A tryptophan in a loop of replication factor A protein 3 from Jimgerdemannia flammicorona marked the site where a nanobody was modelled, next to a strand of mixed hydrophobic and basic residues. All structures and effects on binding described here were computed, and none was measured.

Target sequence: MIDLDAFSPTQIPMEATPRINSELRSQYCGQIVRIVSKVIRIDGKIATIEAPDSTQVQVTMADDSQWGTLYVELIARVESNLSLTELASTDFGDSFDMELANKVVLACQQYRDIF

Starting nanobody sequence: DVQLVESGGGLVQAGGSLRVSCAASGRKRILLGYGWFRQAPGKEREFVAAIAKGPGSTYYADSVKGRFTISRDSAKNTVYLQMNSLKPEDTAVYYCAAAYSLDINYLKREENLDYWGQGTQVTVSS

In silico complex, binder last:
């Protein structure tokens, strides 16, 4: 959650990689987002993941992507059809609290809504 | 590339027990589900048991339910089939298979499995 670039506590840059869930995708079309995901199925380069709000989402995997654990965090572009295109992934292991992850998403969105 | 290697087959008396193992190696992408299948001489290969990653996701063919237990050890990337109360009709080559799906109904169909082992022979004598 913490800012990697130097900025003041009173300002969150809009171009920072926002943490989202499935419902928020429509607000971020064309943008790069961060989403914690449970891997449900992989069929070729198309994966189905479960987002922190329990909705399944289709992801086009990067050519060299591996996803070595059941839970991964994706850096992805949101496509116009609300699917995701993976740019990067980080393995989060085989056990992860998705309900808490969703609460973090919602809290971060309230903070970003302060203008 | 992913390789599945079965082991633990052998000859056992009717009423006995045997545990077969399936070790997965060479994988970089997570395998989400595993199945055990078997083929007796002159018969089509049939489903025995399946397990998906996550708690409580096992399924058994009616012919083995209550006698066989599928389990997994994630640290070793290994799946087990504990076979108890063995009968002569359990004699078969046992194959391990794996797929990129958590759906147990998907794993029951041999055409849906992405990787297969070479099999291990289980022979149950009268």
């Amino acid at each position: 959650m913490i800012d990697l670039d130097a900025f003041s506590p009173t300002q969150i840059p809009m171009e920072a990689t926002p943490r989202i869930n499935s419902e928020l995708r429509s607000q971020y079309c064309g943008q790069i987002v961060r989403i914690v995901s449970k891997v449900i199925r992989i069929d070729g380069k198309i994966a189905t993941i479960e987002a922190p709000d329990s909705t399944q989402v289709q992801v086009t995997m990067a050519d060299d992507s591996q996803w070595g654990t059941l839970y991964v965090e994706l850096i992805a572009r949101v496509e116009s059809n609300l699917s995701l295109t993976e740019l990067a992934s980080t393995d989060f292991g085989d056990s992860f609290d998705m309900e808490l992850a969703n609460k973090v998403v919602l809290a971060c969105q309230q903070y970003r809504d302060i203008f | 590339d992913v390789q599945l290697v079965e082991s633990g087959g052998g000859l056992v008396q009717a009423g006995g027990s045997l545990r077969v193992s399936c070790a997965a190696s060479g994988r970089k992408r997570i395998l989400l589900g595993y199945g055990w299948f078997r083929q007796a001489p002159g018969k089509e290969r049939e489903f025995v048991a399946a397990i998906a990653k996550g708690p409580g996701s096992t399924y058994y063919a009616d012919s083995v339910k209550g006698r066989f237990t599928i389990s997994r050890d994630s640290a070793k990337n290994t799946v087990y089939l504990q076979m108890n109360s063995l009968k002569p009709e359990d004699t078969a080559v046992y194959y391990c298979a794996a797929a990129y799906s958590l759906d147990i109904n998907y794993l029951k169909r041999e055409e849906n499995l992405d990787y297969w082992g070479q099999g291990t022979q289980v022979t149950v004598s009268s």

Residues were numbered sequentially along each chain, without an antibody numbering scheme. At the outset, the binder's CDR1 lay against the target loop around Trp67, its CDR3 ran along the strand bearing Ile40 and Ile42, and its CDR2 reached target Asp94. Every edit was made in the binder, and each variant was compared with the baseline, the best design up to that point.

The first variant combined Arg29→Val in CDR1 with Leu102→Arg in CDR3. Arg29 had rested against target Ile42, Met61 and Gln66 and hydrogen-bonded to the Ser65 backbone. Leu102 had touched target Ile40 and Leu70, sharing a backbone hydrogen bond with Ile40. Predicted binding was greatly reduced, and the starting design remained the baseline. The variant could not be placed reliably on the target, and the two edits could not be told apart from this result alone.

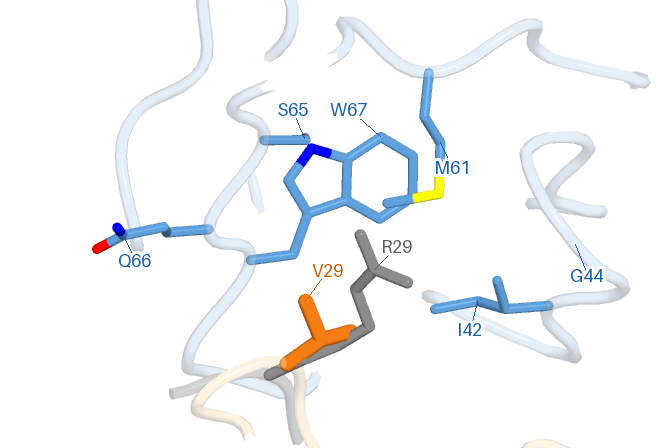
Arg29→Val near target Ile42, Met61, Ser65 and Gln66, with the old side chain in gray, the new one in orange and target residues in blue. Each close-up shows one of several predicted models, with close polar atoms joined by dashes; the description keeps to bonds found in a majority of the models.

Glu111→Gly altered a CDR3 residue that had made no consistent contact with the target. Predicted binding was essentially unchanged, and the edit was not kept. Glycine made no lasting contact either, suggesting that the position contributed little to the interface.

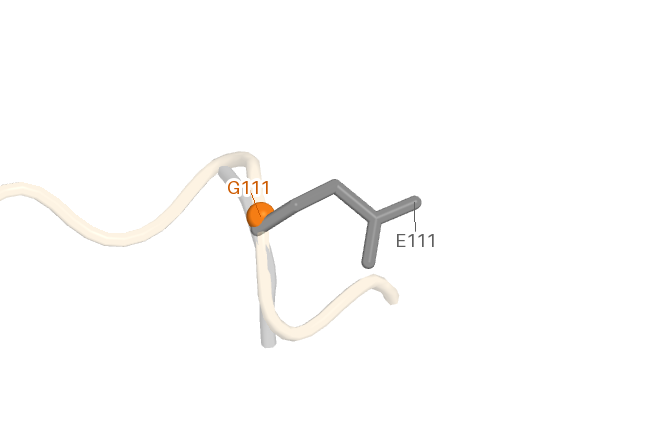
Glu111→Gly, with no target residue near enough to be drawn.

In CDR1, Lys28→Thr replaced a side chain that had lain against target Gln66. The edit was predicted to weaken binding severely and was dropped. No dependable binding geometry emerged. A short, β-branched threonine may have lacked the reach of lysine or disturbed the shape of the loop.

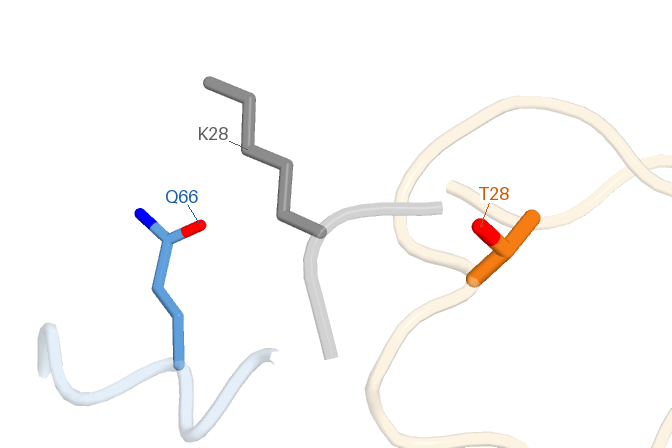
Lys28→Thr beside target Gln66, with the variant superimposed on the baseline pose.

Arg27→Leu and Leu32→Met were introduced together in CDR1. Arg27 had only grazed target Gly68, whereas Leu32 had sat against target Val39 and Arg41. A large reduction in predicted binding followed, so the baseline stood. The complex was too uncertain to show new contacts or to implicate either edit.

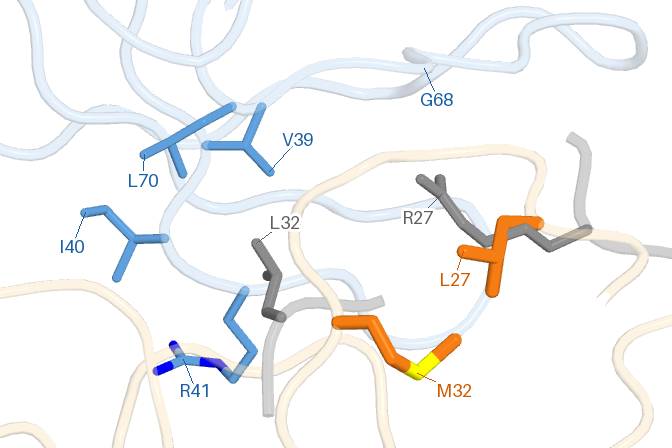
Arg27→Leu and Leu32→Met, superimposed on the baseline pose, near target Val39, Arg41 and Gly68.

Another variant paired Ile30→Val in CDR1 with Ala52→Leu in CDR2. Ile30 had formed a backbone hydrogen bond with target Trp67 and contacted Gly68, Thr69 and Leu70, while Ala52 had no regular target partner. Predicted binding was improved, and both edits entered the baseline. Val30 kept those contacts except Leu70, and Leu52 gained none. Elsewhere, binder Arg27 acquired a hydrogen bond to the target Gly68 backbone, and binder Leu32 met target Ile40. The smaller valine may have let CDR1 settle closer, although an indirect contribution from Leu52 could not be excluded.

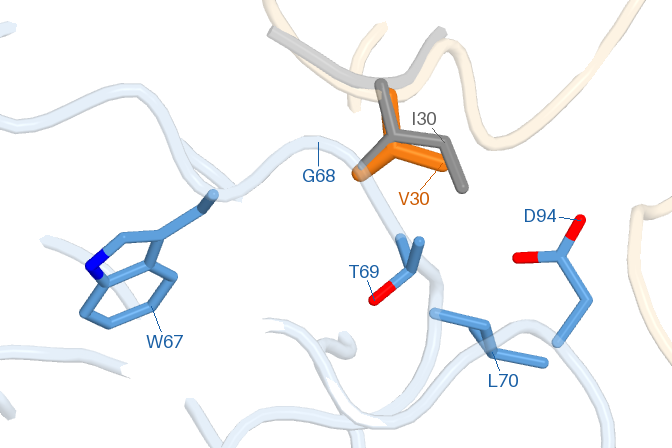
Ile30→Val beside target Trp67, Gly68, Thr69 and Leu70.

Val30→Leu then changed the residue that had paired with the target Trp67 backbone and touched Gly68 and Thr69. It was predicted to weaken binding greatly, and valine was retained. Leucine reached target Val39 but lost the bond to Trp67. Binder Arg27 and Arg29 also lost their hydrogen bonds to the target loop, and Lys28 its contact there, although binder Leu102 regained target Leu70. Leucine branches farther from the backbone than valine or isoleucine, and that shape probably pushed CDR1 out of alignment.

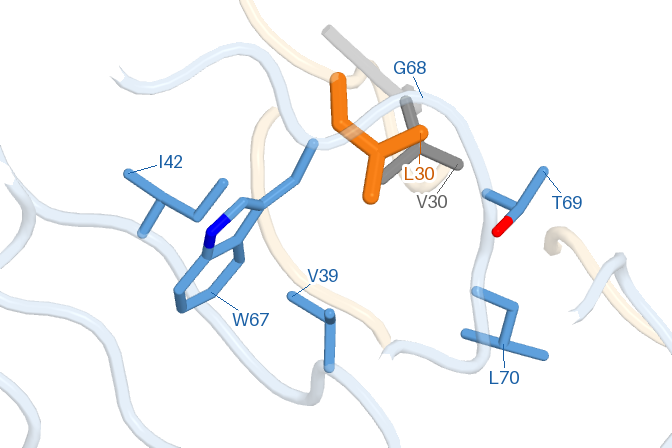
Val30→Leu among target Val39, Trp67, Gly68 and Thr69.

Arg29→Val was next made alone, replacing the arginine that had spanned target Ile42, Met61 and Gln66 and bonded to the Ser65 backbone. Predicted binding was reduced, and arginine stayed. Valine only brushed target Ile42, Met61, Ser65 and Trp67, and the bond from binder Arg27 to target Gly68 disappeared. This part of the site appeared to suit a long side chain with a hydrogen-bonding tip, and valine offered neither feature.

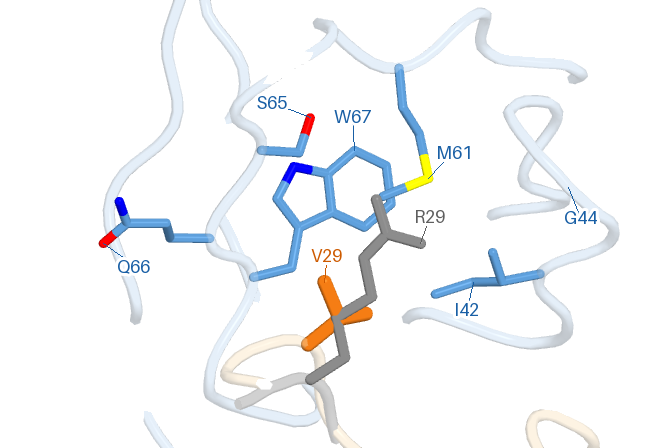
Arg29→Val near target Ile42, Met61, Ser65 and Trp67.

Leu102→Arg was also made alone, at a position that had contacted target Ile40 through both packing and a backbone hydrogen bond. The edit was predicted to strengthen binding and was carried forward. Arginine preserved both interactions but brought its positive charge close to target Lys38, while binder Leu32 lost contact with target Ile40. These contacts did not explain the gain. The result did suggest that Arg29→Val had been the more damaging edit in the first variant, although the baseline had since changed.

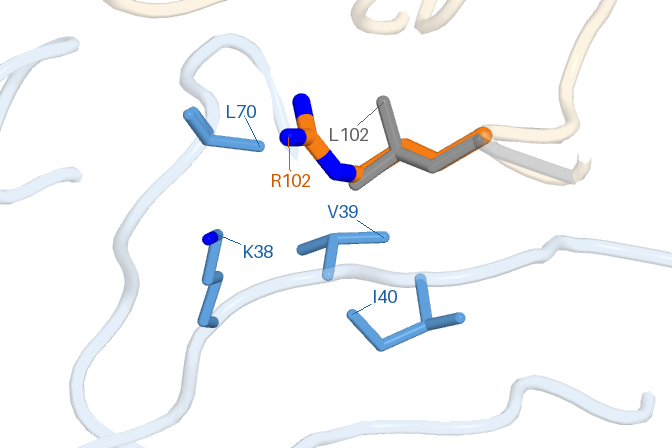
Leu102→Arg beside target Lys38, Ile40 and Leu70.

Arg29→Ile was combined with Val30→Ile. In this baseline, Arg29 had touched target Ile42 and Met61 and bonded to Ser65, while Val30 had lain along target Trp67, Gly68 and Thr69 with its backbone bond intact. Predicted binding was sharply reduced, and neither edit was kept. The nanobody adopted a different pose, with Ile29 making no stable contact and Ile30 moved onto target Val39, Ile40 and Arg41. Loss of the arginine plausibly released the loop, but the edits were not tested separately.

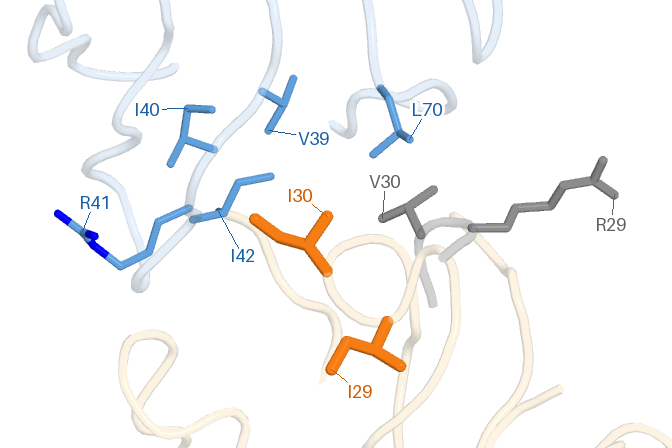
Arg29→Ile and Val30→Ile near target Val39, Ile40 and Arg41, with the previous binder superimposed on the new pose.

In CDR3, Tyr100→Trp accompanied Arg102→Glu. Tyr100 and Arg102 had rested on target Ile42 and Ile40, respectively, each with a backbone hydrogen bond to its partner. The pair was predicted to weaken binding substantially and was discarded. No trustworthy pose was obtained. The bulkier tryptophan, the reversed charge or both may have upset pairing with the target strand.

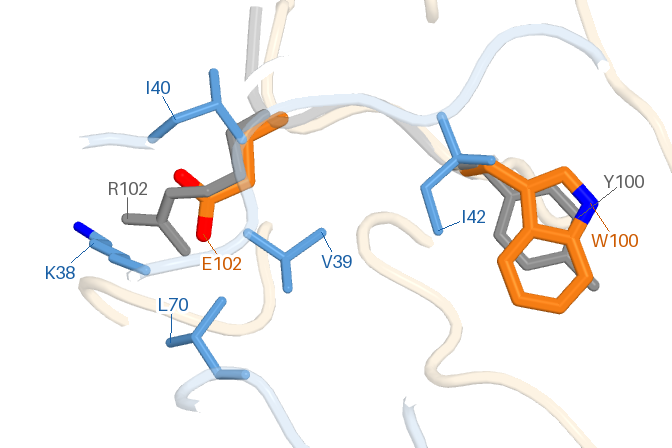
Tyr100→Trp and Arg102→Glu along target Lys38, Ile40 and Ile42.

Arg102→Met put a neutral side chain at the position that had contacted target Ile40 near Lys38. Predicted binding was reduced, leaving arginine in the baseline. Methionine kept the backbone bond and packed against target Lys38, Ile40 and Leu70. Binder Arg29 gained interactions with target Gln66, as did binder Leu32 with target Ile40, but binder Val30 lost its packing against target Trp67 and Gly68. That loss may have mattered, though the contacts gave no clear explanation.

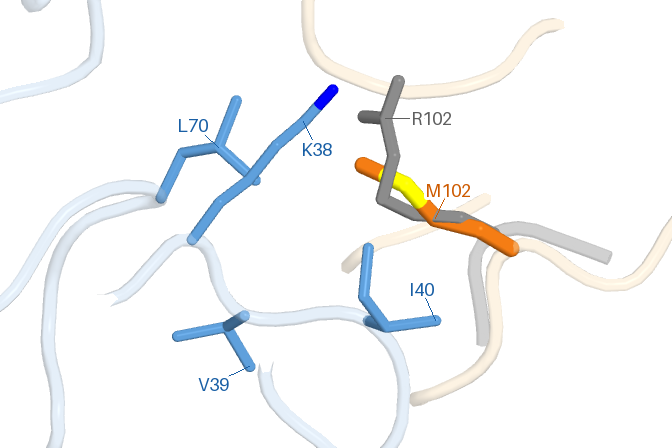
Arg102→Met beside target Lys38, Ile40 and Leu70.

Asp103→Leu and Tyr106→Asp changed two CDR3 residues that had lacked persistent target contacts. Predicted binding was improved, and the variant became the baseline. Leu103 packed against target Ile40, Asp106 formed a salt bridge with target Arg41, and binder Arg29 gained packing against target Gln66 and a hydrogen bond to its backbone. A hydrophobic side chain beside isoleucine and an acid beside arginine both matched the chemistry of the strand, so either or both could have accounted for the gain.

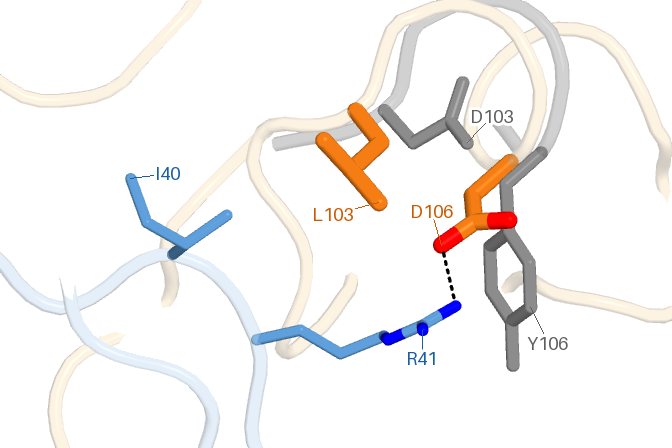
Asp103→Leu and Tyr106→Asp beside target Ile40 and Arg41.

Arg102→Glu was then made by itself. The arginine had touched target Ile40 and Leu70, bonded to the Ile40 backbone and lain close to Lys38. Reversing its charge was predicted to weaken binding, and the edit was not retained. Glutamate formed a salt bridge with target Lys38 and kept the Ile40 interactions, but no longer touched Leu70. Binder Leu32 gained contact with target Ile40, while binder Val30 lost target Gly68, as in the methionine variant. The preference for arginine over leucine, methionine and glutamate might therefore have reflected how CDR1 was seated, since local charge pairing did not account for it.

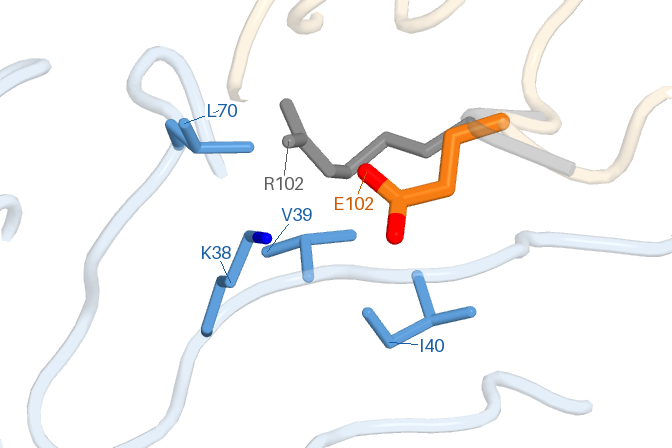
Arg102→Glu beside target Lys38, Ile40 and Leu70.

A further variant joined Arg29→Val to Lys53→Val in CDR2. Arg29 had contacted target Ile42 and Gln66 and hydrogen-bonded to the Ser65 and Gln66 backbones. Lys53 had lain against target Asp94 in a salt bridge. Predicted binding was greatly reduced, and the baseline was kept. The nanobody could not be positioned with confidence, perhaps because two loops had lost polar anchors at once. The separate cost of replacing Lys53 remained unknown.

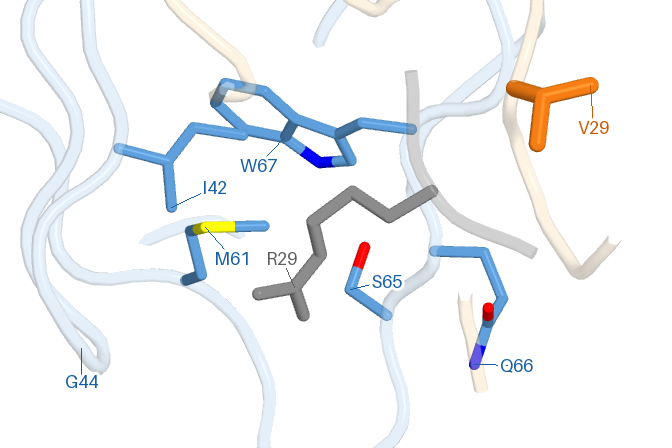
Arg29→Val near target Ile42, Ser65 and Gln66.

Lys28→Arg was also paired with Arg29→Val. Both original residues had touched target Gln66, and Arg29 had additionally contacted target Ile42 and the loop backbone. This combination was predicted to weaken binding severely and was set aside. No reliable complex was modelled. An arginine at the neighbouring position apparently could not stand in for Arg29, although its own effect was not isolated.

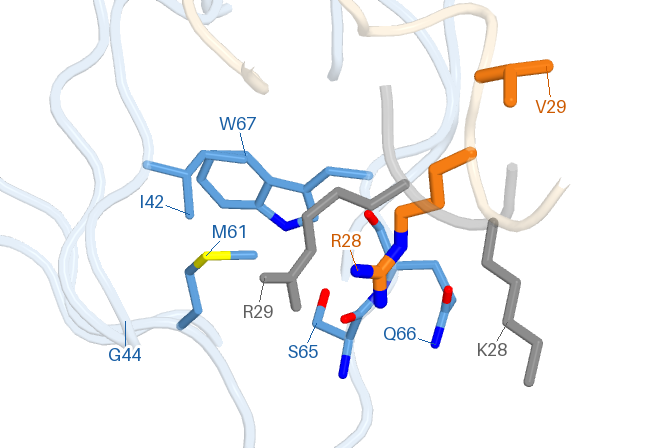
Lys28→Arg and Arg29→Val near target Ile42, Ser65, Gln66 and Trp67.

The best design overall carried Ile30→Val, Ala52→Leu, Leu102→Arg, Asp103→Leu and Tyr106→Asp. Its predicted binding was greatly improved over that of the starting nanobody, and its interface was modelled with confidence.

Final nanobody sequence: DVQLVESGGGLVQAGGSLRVSCAASGRKRVLLGYGWFRQAPGKEREFVAAILKGPGSTYYADSVKGRFTISRDSAKNTVYLQMNSLKPEDTAVYYCAAAYSRLINDLKREENLDYWGQGTQVTVSS

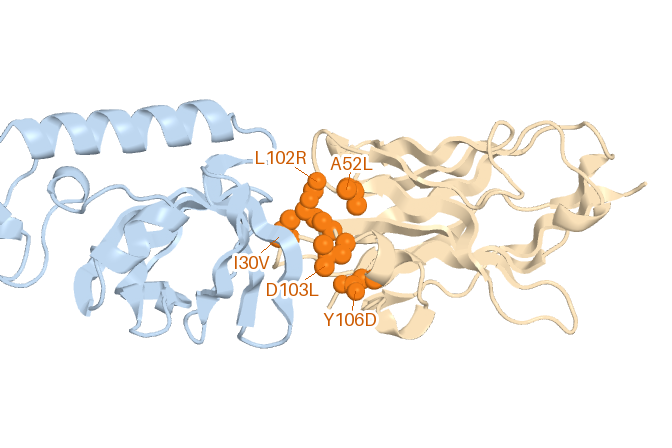
The final complex, with the target in pale blue, the binder in pale orange and side chains that differ from the start as orange spheres.

Taken together, the predictions favored a binder that held both the loop and the strand through backbone hydrogen bonds, from binder Val30 to target Trp67, Tyr100 to target Ile42 and Arg102 to target Ile40. In CDR1, they favored a compact β-branched residue at position 30, lysine at 28 against target Gln66, and arginine at 29 reaching the target Ser65 and Gln66 backbones. In CDR3, they favored arginine at 102 despite the nearby positive charge, along with the combination of a hydrophobic residue at 103 for target Ile40 and an acidic one at 106 for target Arg41. Binder Arg27, Leu32, Lys53 and Tyr100 also made contacts that appeared worth preserving, though each was changed only alongside another edit. The choices to avoid, according to these predictions, were short β-branched side chains at 28 or 29, leucine at 30, and replacement of Arg102 on the grounds of charge complementarity alone.